Mutating a nanobody against an SDR-like Ig domain

The target is an SDR-like Ig domain-containing protein from an unclassified Microbacterium.

Target sequence: MVGVTSITGPTPGGQLTVGDVATLKGTWDATAANPQPGEAFTIGLPAQFDFPEAITFPLWGVDDNGDPISYGTCITDPATSVATCTLSDAVAGRIDISGTWEFDIEAVEATELKAVEFDLNGAKVPRCGPAPVSRSRGRRRW

Starting nanobody, numbered sequentially like the target: QVQLVESGGGLVQVGGSLRLSCVVSGSVSSYYNIGWYRQAPGKRREMVADISYSGTTLYAGSVKGRFTISRDNAKKTSYLQMNNVKPEDTGVYYCRLYSRGDYWGQGTQVTVSS

Structure prediction before any mutation:
Amino acid sequence: MVGVTSITGPTPGGQLTVGDVATLKGTWDATAANPQPGEAFTIGLPAQFDFPEAITFPLWGVDDNGDPISYGTCITDPATSVATCTLSDAVAGRIDISGTWEFDIEAVEATELKAVEFDLNGAKVPRCGPAPVSRSRGRRRW
Amino acid sequence: QVQLVESGGGLVQVGGSLRLSCVVSGSVSSYYNIGWYRQAPGKRREMVADISYSGTTLYAGSVKGRFTISRDNAKKTSYLQMNNVKPEDTGVYYCRLYSRGDYWGQGTQVTVSS
């Protein structure tokens, strides 16, 4: 199970406009699955967002003591607007594992939609705001 | 090329405080995450703290409440404030940069003495 929990722009609670960088946060939960090393899940961004650039970072979760542990590696890809998180050997023989993920994303296209659609491991999931809006400036002449 | 240089290590008494710095230089993007790791003699390198570009922090249970990770993006620097240090905090501390690549510093020695 992969889910989005928040999109937070430069101003908490504020609007996003094209050019803003926001933090996209979410969850992953393999409790009902039998996760295997080398399996992966993906996060596809809607057209309104892209990754500012490629990064690689740990897929954080918690161990039996509640301490942070890496269960894999995430890679973002601006060319495809997809992040891929691949499970490591740390998941072998474990059940009931879960964690969180976060990525910086850039607003690249405005929308009037109240929700934008993320592709969470192949499932299209609408996420209510903040979605990027058109930048409104005072008109010079009209 | 990306370089990471740790500093601030040294000898500190049990219960004392020490502040480590990691300066990032070279052709690095603006969007990177930073981790601090440590390695005691005869042990594997372990995560101590992590801070995302947006400032979200994560701590190993053994240091939570005693250590604070921070960053100054304008100076391309991360800090690890170590308070109430214990003998088990002795080791070489490394910073790690998560960006287009995965980069490590050379390490700085911390020795906690009684």

All structures here are computed, and every gain, loss or neutral result is likewise an estimate rather than a measurement.

The first mutant is S29T/Y53W. In the starting nanobody, S29 of CDR1 hydrogen-bonds to target E53, and Y53 of CDR2 lies against target D104. The pair is predicted to bind worse, and the starting design remains the current lead. No reliable pose emerges. Both replacements add bulk, so crowding is possible, but neither can be singled out.

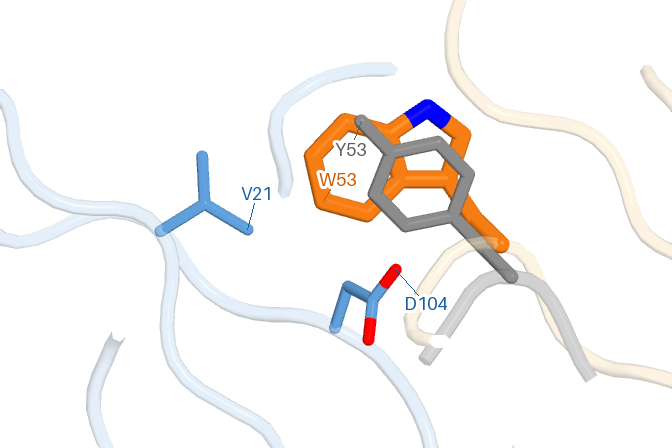
Y53W beside target V21 and D104, with the old side chain in gray, the new one in orange and target residues in blue. Throughout, dashed lines are the polar contacts of just the one model drawn; the text counts only contacts that most of the models share.

S54L alters a CDR2 serine that touches target T23 and hydrogen-bonds to E102. The mutation is predicted to be tolerated, with about the same result, and is not kept. Leucine rests on target T23 and D104, while binder Y31 loses touch with V21. The added packing may offset the lost hydrogen bond.

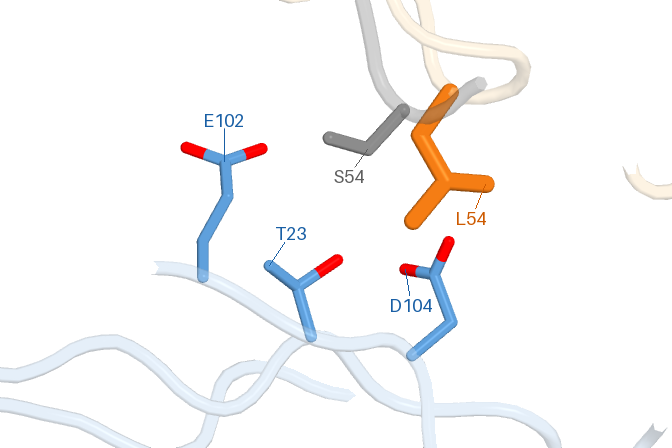
S54L with target T23, E102 and D104.

In L58Y/Y98L, the residues replaced are L58 of CDR2, which sits on target W60 and P68, and Y98 of CDR3, which sits on F57 and P58. Predicted affinity increases, and this mutant becomes the current lead. Y58 keeps the same partners, and L98 meets target T56 and P58. Binder Y31, N33 and M47 gain contacts with target I55, P58 and P68, respectively, although Y31 leaves V21 and binder S52 and T56 lose their hydrogen bonds to E102. An aromatic ring suits tryptophan and proline neighbors, and a smaller residue at 98 may let the surfaces settle together. The credit belongs to the pair.

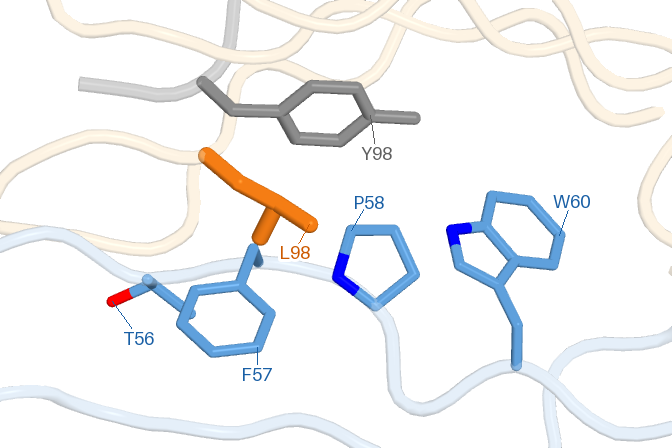
Y98L with target T56, F57, P58 and W60.

Y53F/Y58N changes two CDR2 tyrosines. Y53 hydrogen-bonds to the side chain and backbone of target D104, and Y58 covers W60 and P68. This mutant is far inferior by the score, with no dependable pose. Phenylalanine lacks the hydrogen-bonding hydroxyl and asparagine lacks the broad ring face, so either loss could contribute.

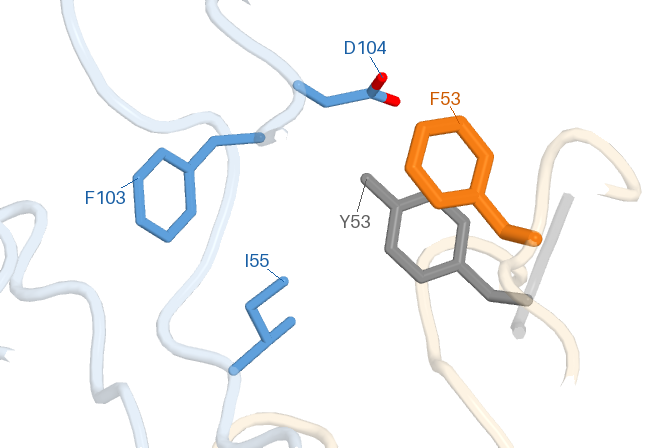
Y53F with target I55, F103 and D104.

D50Y replaces a CDR2 aspartate lying against target W60. It is computed to be unfavorable. The tyrosine reaches both P58 and W60, but binder N33 loses P58, and binder Y31 loses P52 and D104. The large ring apparently makes its own contacts at the expense of CDR1.

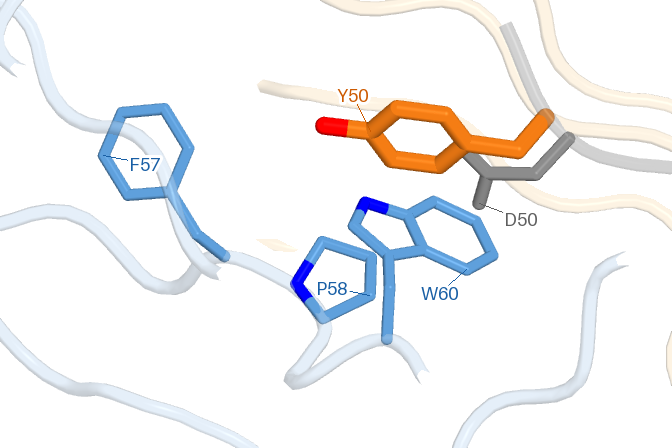
D50Y with target F57, P58 and W60.

R100T acts on a CDR3 arginine that forms a salt bridge with target E53 in the starting design, but in the current lead only grazes the stretch from E53 to T56. Predicted affinity is essentially unchanged, and the mutation is not adopted. Threonine brushes target E53, A54 and I55. The positive charge seems dispensable here, despite the nearby glutamate.

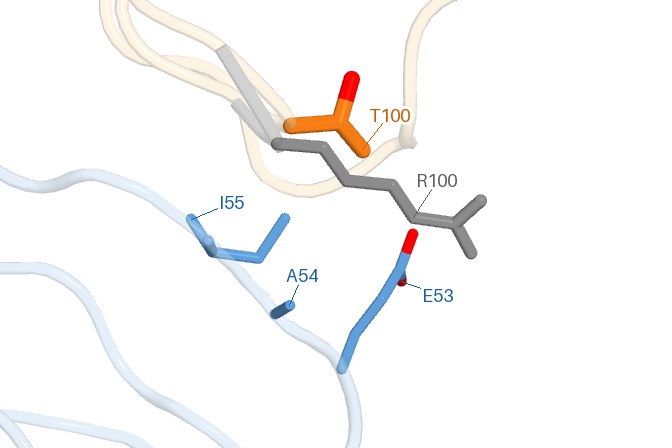
R100T with target E53, A54 and I55.

Y31W/Y59K combines mutations in CDR1 and CDR2. Y31 lies on target P52, E53, I55 and D104, whereas Y59 only skims P68. The mutant is predicted to bind worse. W31 keeps those partners and adds a hydrogen bond to D104, K59 stays peripheral, and framework M47 loses target P68. The contacts do not clearly explain the decline, and they show that an extra hydrogen bond does not guarantee a better design.

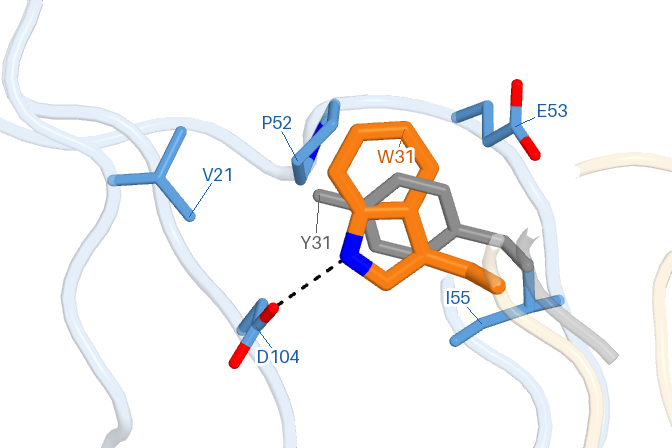
Y31W with target V21, P52, E53, I55 and D104.

Y58H changes only the tyrosine resting on target W60 and P68. The substitution is predicted to be severely damaging, and the complex cannot be modelled with confidence. Histidine is aromatic but smaller and more polar, so it probably covers this nonpolar patch poorly. The asparagine tried earlier may share that shortcoming.

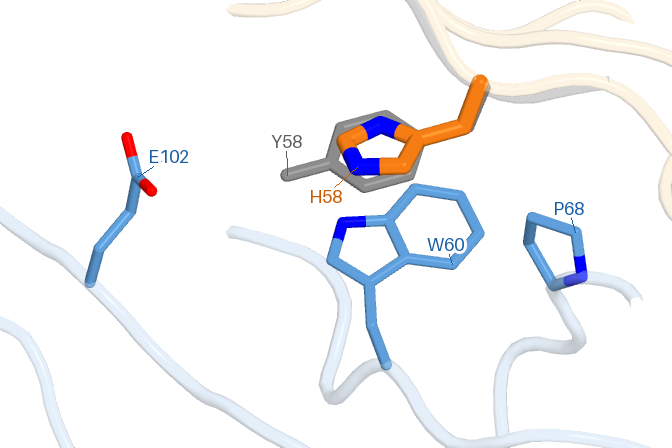
Y58H laid onto the earlier design's pose, with target W60, P68 and E102.

D50S returns to the aspartate beside target W60. Predicted affinity decreases sharply, and no trustworthy pose is found. Since tyrosine also does worse, this position may need the particular size or charge of aspartate, perhaps to support neighboring nanobody residues. Its contact with W60 does not by itself explain such sensitivity.

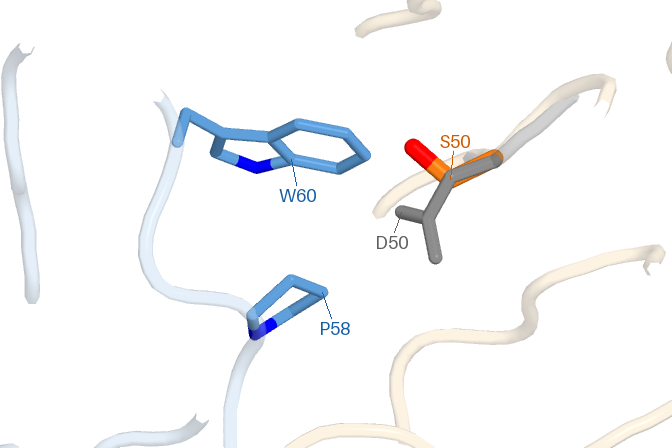
D50S laid onto the earlier design's pose, with target P58 and W60.

L98V shortens the CDR3 leucine that touches target T56 and P58. This is computed to be strongly unfavorable, and the binding pose becomes uncertain. Valine is still hydrophobic, but it branches next to the backbone and has less reach. Shape therefore seems to matter here as well as hydrophobicity.

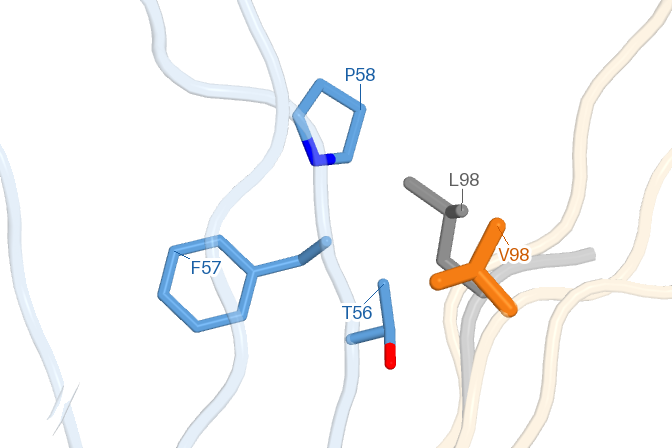
L98V with target T56, F57 and P58.

V28I/R100Q involves V28 of CDR1, which has no stable contact with the target, and R100, which lightly touches target residues 53 to 56. The mutant is far superior by the score and becomes the current lead. I28 also lacks a stable contact, and Q100 grazes the same stretch as arginine, so the contacts do not account for the gain. Isoleucine might steady CDR1, or a neutral amide might suit the edge of the interface, but the two effects are not separated.

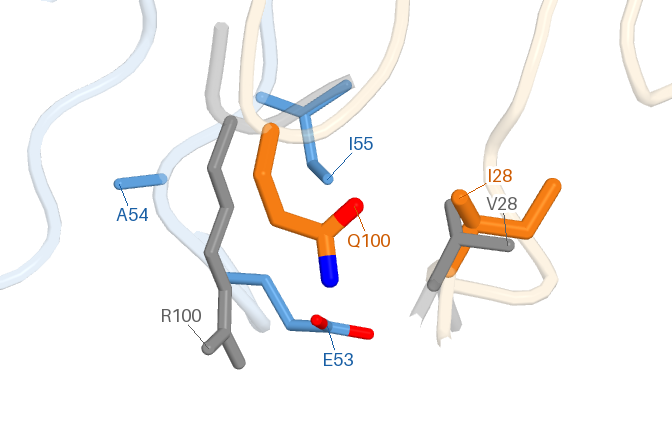
R100Q and V28I, with target E53, A54 and I55.

Q100S trims the glutamine that skirts target E53, A54, I55 and T56. The result is predicted to bind worse. Serine no longer reaches E53, although binder Y31 gains contact with it, and binder N33 and S99 gain hydrogen bonds to target T56. Glutamine is thus preferred to serine in this background. Length alone is an unlikely reason, because arginine and threonine fare alike, and the contacts leave the preference unexplained.

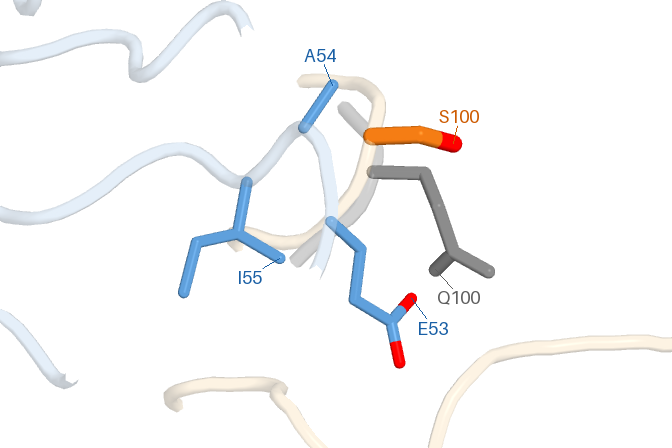
Q100S with target E53, A54 and I55.

Y31Q/Y53K replaces two tyrosines that both hydrogen-bond to target D104. Y31 also rests on P52 and I55, and Y53 on F57. Predicted affinity decreases greatly. Q31 hydrogen-bonds to target E53 and keeps I55 and D104 but loses P52. K53 forms a salt bridge with D104, and binder L98 picks up F57. The new polar pairings look attractive, but they may not repay the lost ring packing and the cost of stripping water from charged groups.

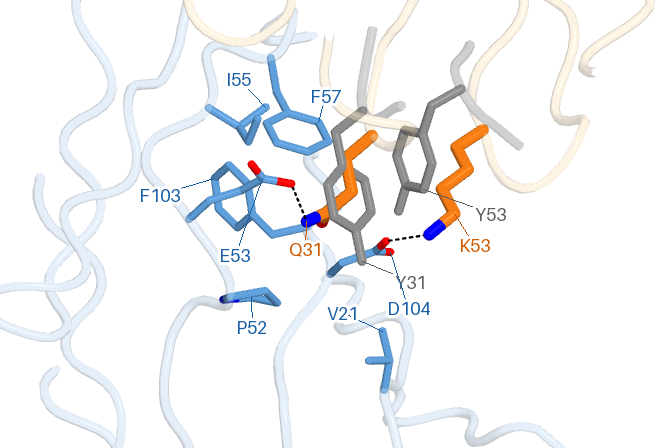
Y31Q and Y53K with target V21, P52, E53, I55, F57, F103 and D104.

D50A/S54N alters D50, against target W60, and S54, which now only just reaches E102. The combination is predicted to be highly damaging and yields no convincing pose. Alanine at 50 is the likelier cause, since serine there is very unfavorable on its own and position 54 earlier accepts leucine. A contribution from asparagine cannot be excluded.

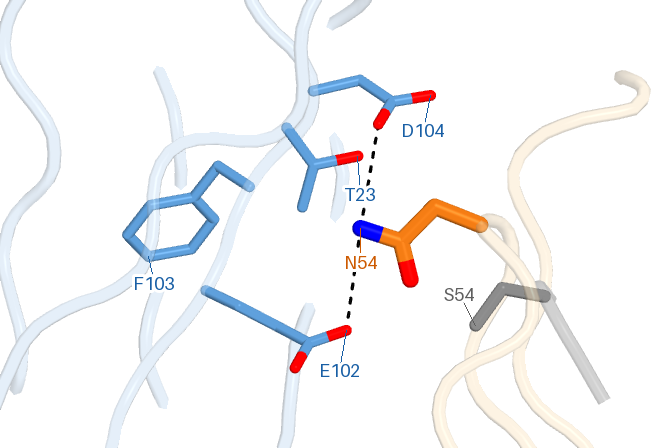
S54N with target T23, E102, F103 and D104.

Y53A removes the ring that lies on target F57 and D104, along with its hydrogen bonds to the D104 side chain and backbone. The mutation is predicted to be advantageous and gives the new current lead. Alanine hardly reaches D104, and binder Y31 loses its own hydrogen bond to that residue. However, Y31 gains contact with target E53, framework Y37 meets S70, and binder S52 recovers its hydrogen bond to E102. The tyrosine, for all its contacts, may have kept the rest of the nanobody from seating well.

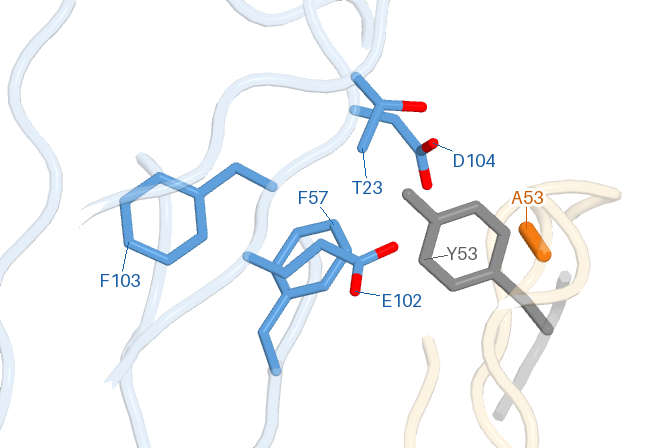
Y53A with target T23, F57, E102, F103 and D104.

A53Y/Q100L changes two residues with only faint contacts, A53 near target D104 and Q100 near residues 53 to 56. This mutant is predicted to bind much worse. Y53 lies on target I55, F57 and D104 and hydrogen-bonds to the D104 backbone, while L100 rests on A54. Binder L98 and S99 gain contacts, but the links from binder Y37 to target S70, S52 to E102 and S54 to T23 disappear. This largely reverses the changes seen with alanine, supporting the idea that a ring at 53 shifts the fit. Leucine at 100 may add to the penalty.

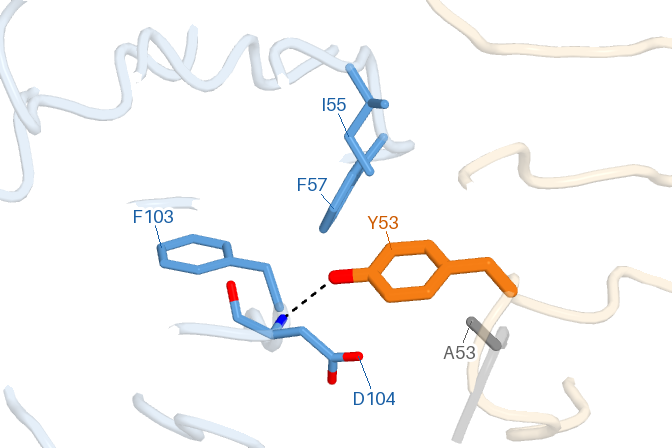
A53Y with target I55, F57, F103 and D104.

Y31R/R96K replaces Y31, now spread across target V21, P52, E53, I55 and D104, and R96 of CDR3, which skims S70 and T73. It is computed to be very unfavorable, with no credible pose. Arginine might seem a match for the two acidic residues, but it could fit their nonpolar neighbors poorly. The role of K96 remains unknown.

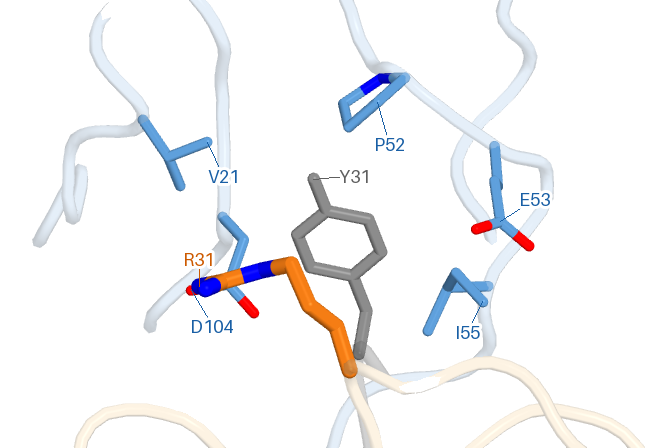
Y31R laid onto the earlier design's pose, with target V21, P52, E53, I55 and D104.

Y31F/L98I makes two conservative changes, at the tyrosine covering target V21, P52, E53, I55 and D104 and at the leucine on T56 and P58. Predicted affinity decreases steeply. Both new residues keep the same partners, yet binder Y37 loses target S70 and binder Y58 loses a hydrogen bond to E102. Isoleucine branches next to the backbone, as the unfavorable valine does, which suggests a shape problem at 98. The missing hydroxyl at 31 could matter too.

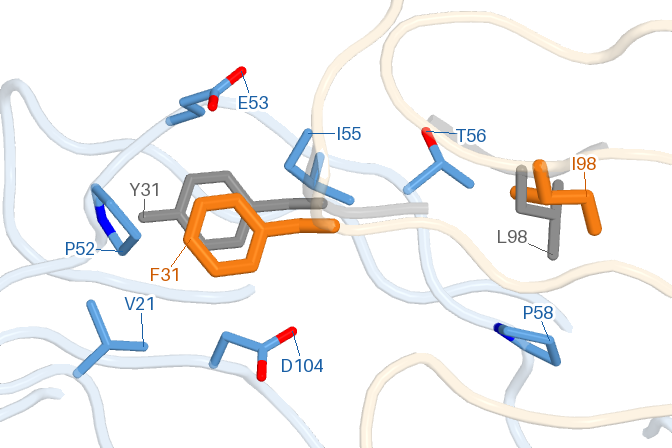
Y31F and L98I with target V21, P52, E53, I55, T56, P58 and D104.

The best design overall is the lead obtained with Y53A, which carries V28I/Y53A/L58Y/Y98L/R100Q. It is predicted to bind far better than the starting nanobody, and its interface is modelled with confidence.

Final sequence: QVQLVESGGGLVQVGGSLRLSCVVSGSISSYYNIGWYRQAPGKRREMVADISASGTTYYAGSVKGRFTISRDNAKKTSYLQMNNVKPEDTGVYYCRLLSQGDYWGQGTQVTVSS

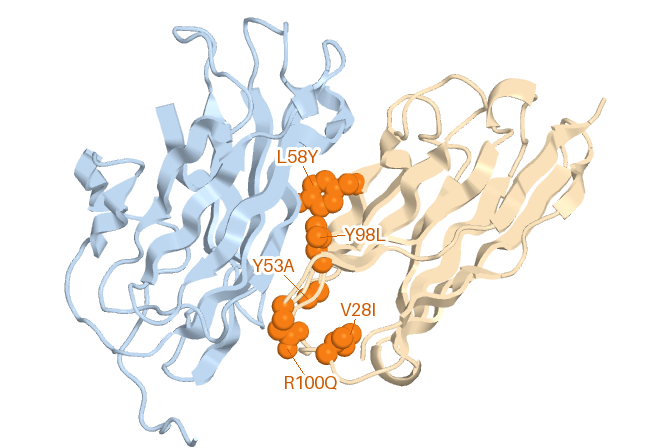
The whole final complex, with the target in pale blue, the nanobody in pale orange and the side chains that differ from the start as orange spheres.

The predictions favor a binder that covers the nonpolar residues on this target's strands with closely fitting side chains. Target W60 and P68 take a tyrosine at binder position 58, alongside M47, with aspartate at 50 against W60. Target T56 and P58 take leucine at 98, next to a backbone hydrogen bond from binder S99 to target T56. Tyrosine at 31 spans the mixed patch of V21, P52, E53, I55 and D104, and every mutant replacing it does worse, though each also carries a second mutation.

Polar contacts complete the modelled interface. The hydroxyls of binder S52, S54, T56 and Y58 gather around target E102, with binder T56 also reaching K25. Binder S29 hydrogen-bonds to target E53, and framework K64 pairs with D67. The predictions also favor a small alanine at 53, and isoleucine at 28 together with glutamine at 100.

They argue against bulk at 53, replacing D50, smaller polar residues at 58 and side chains that branch next to the backbone at 98. None of the mutants that add a positive residue near the acidic E53 and D104 is computed to be favorable. On this surface, a new contact seems worthwhile only when the rest of the interface stays well seated.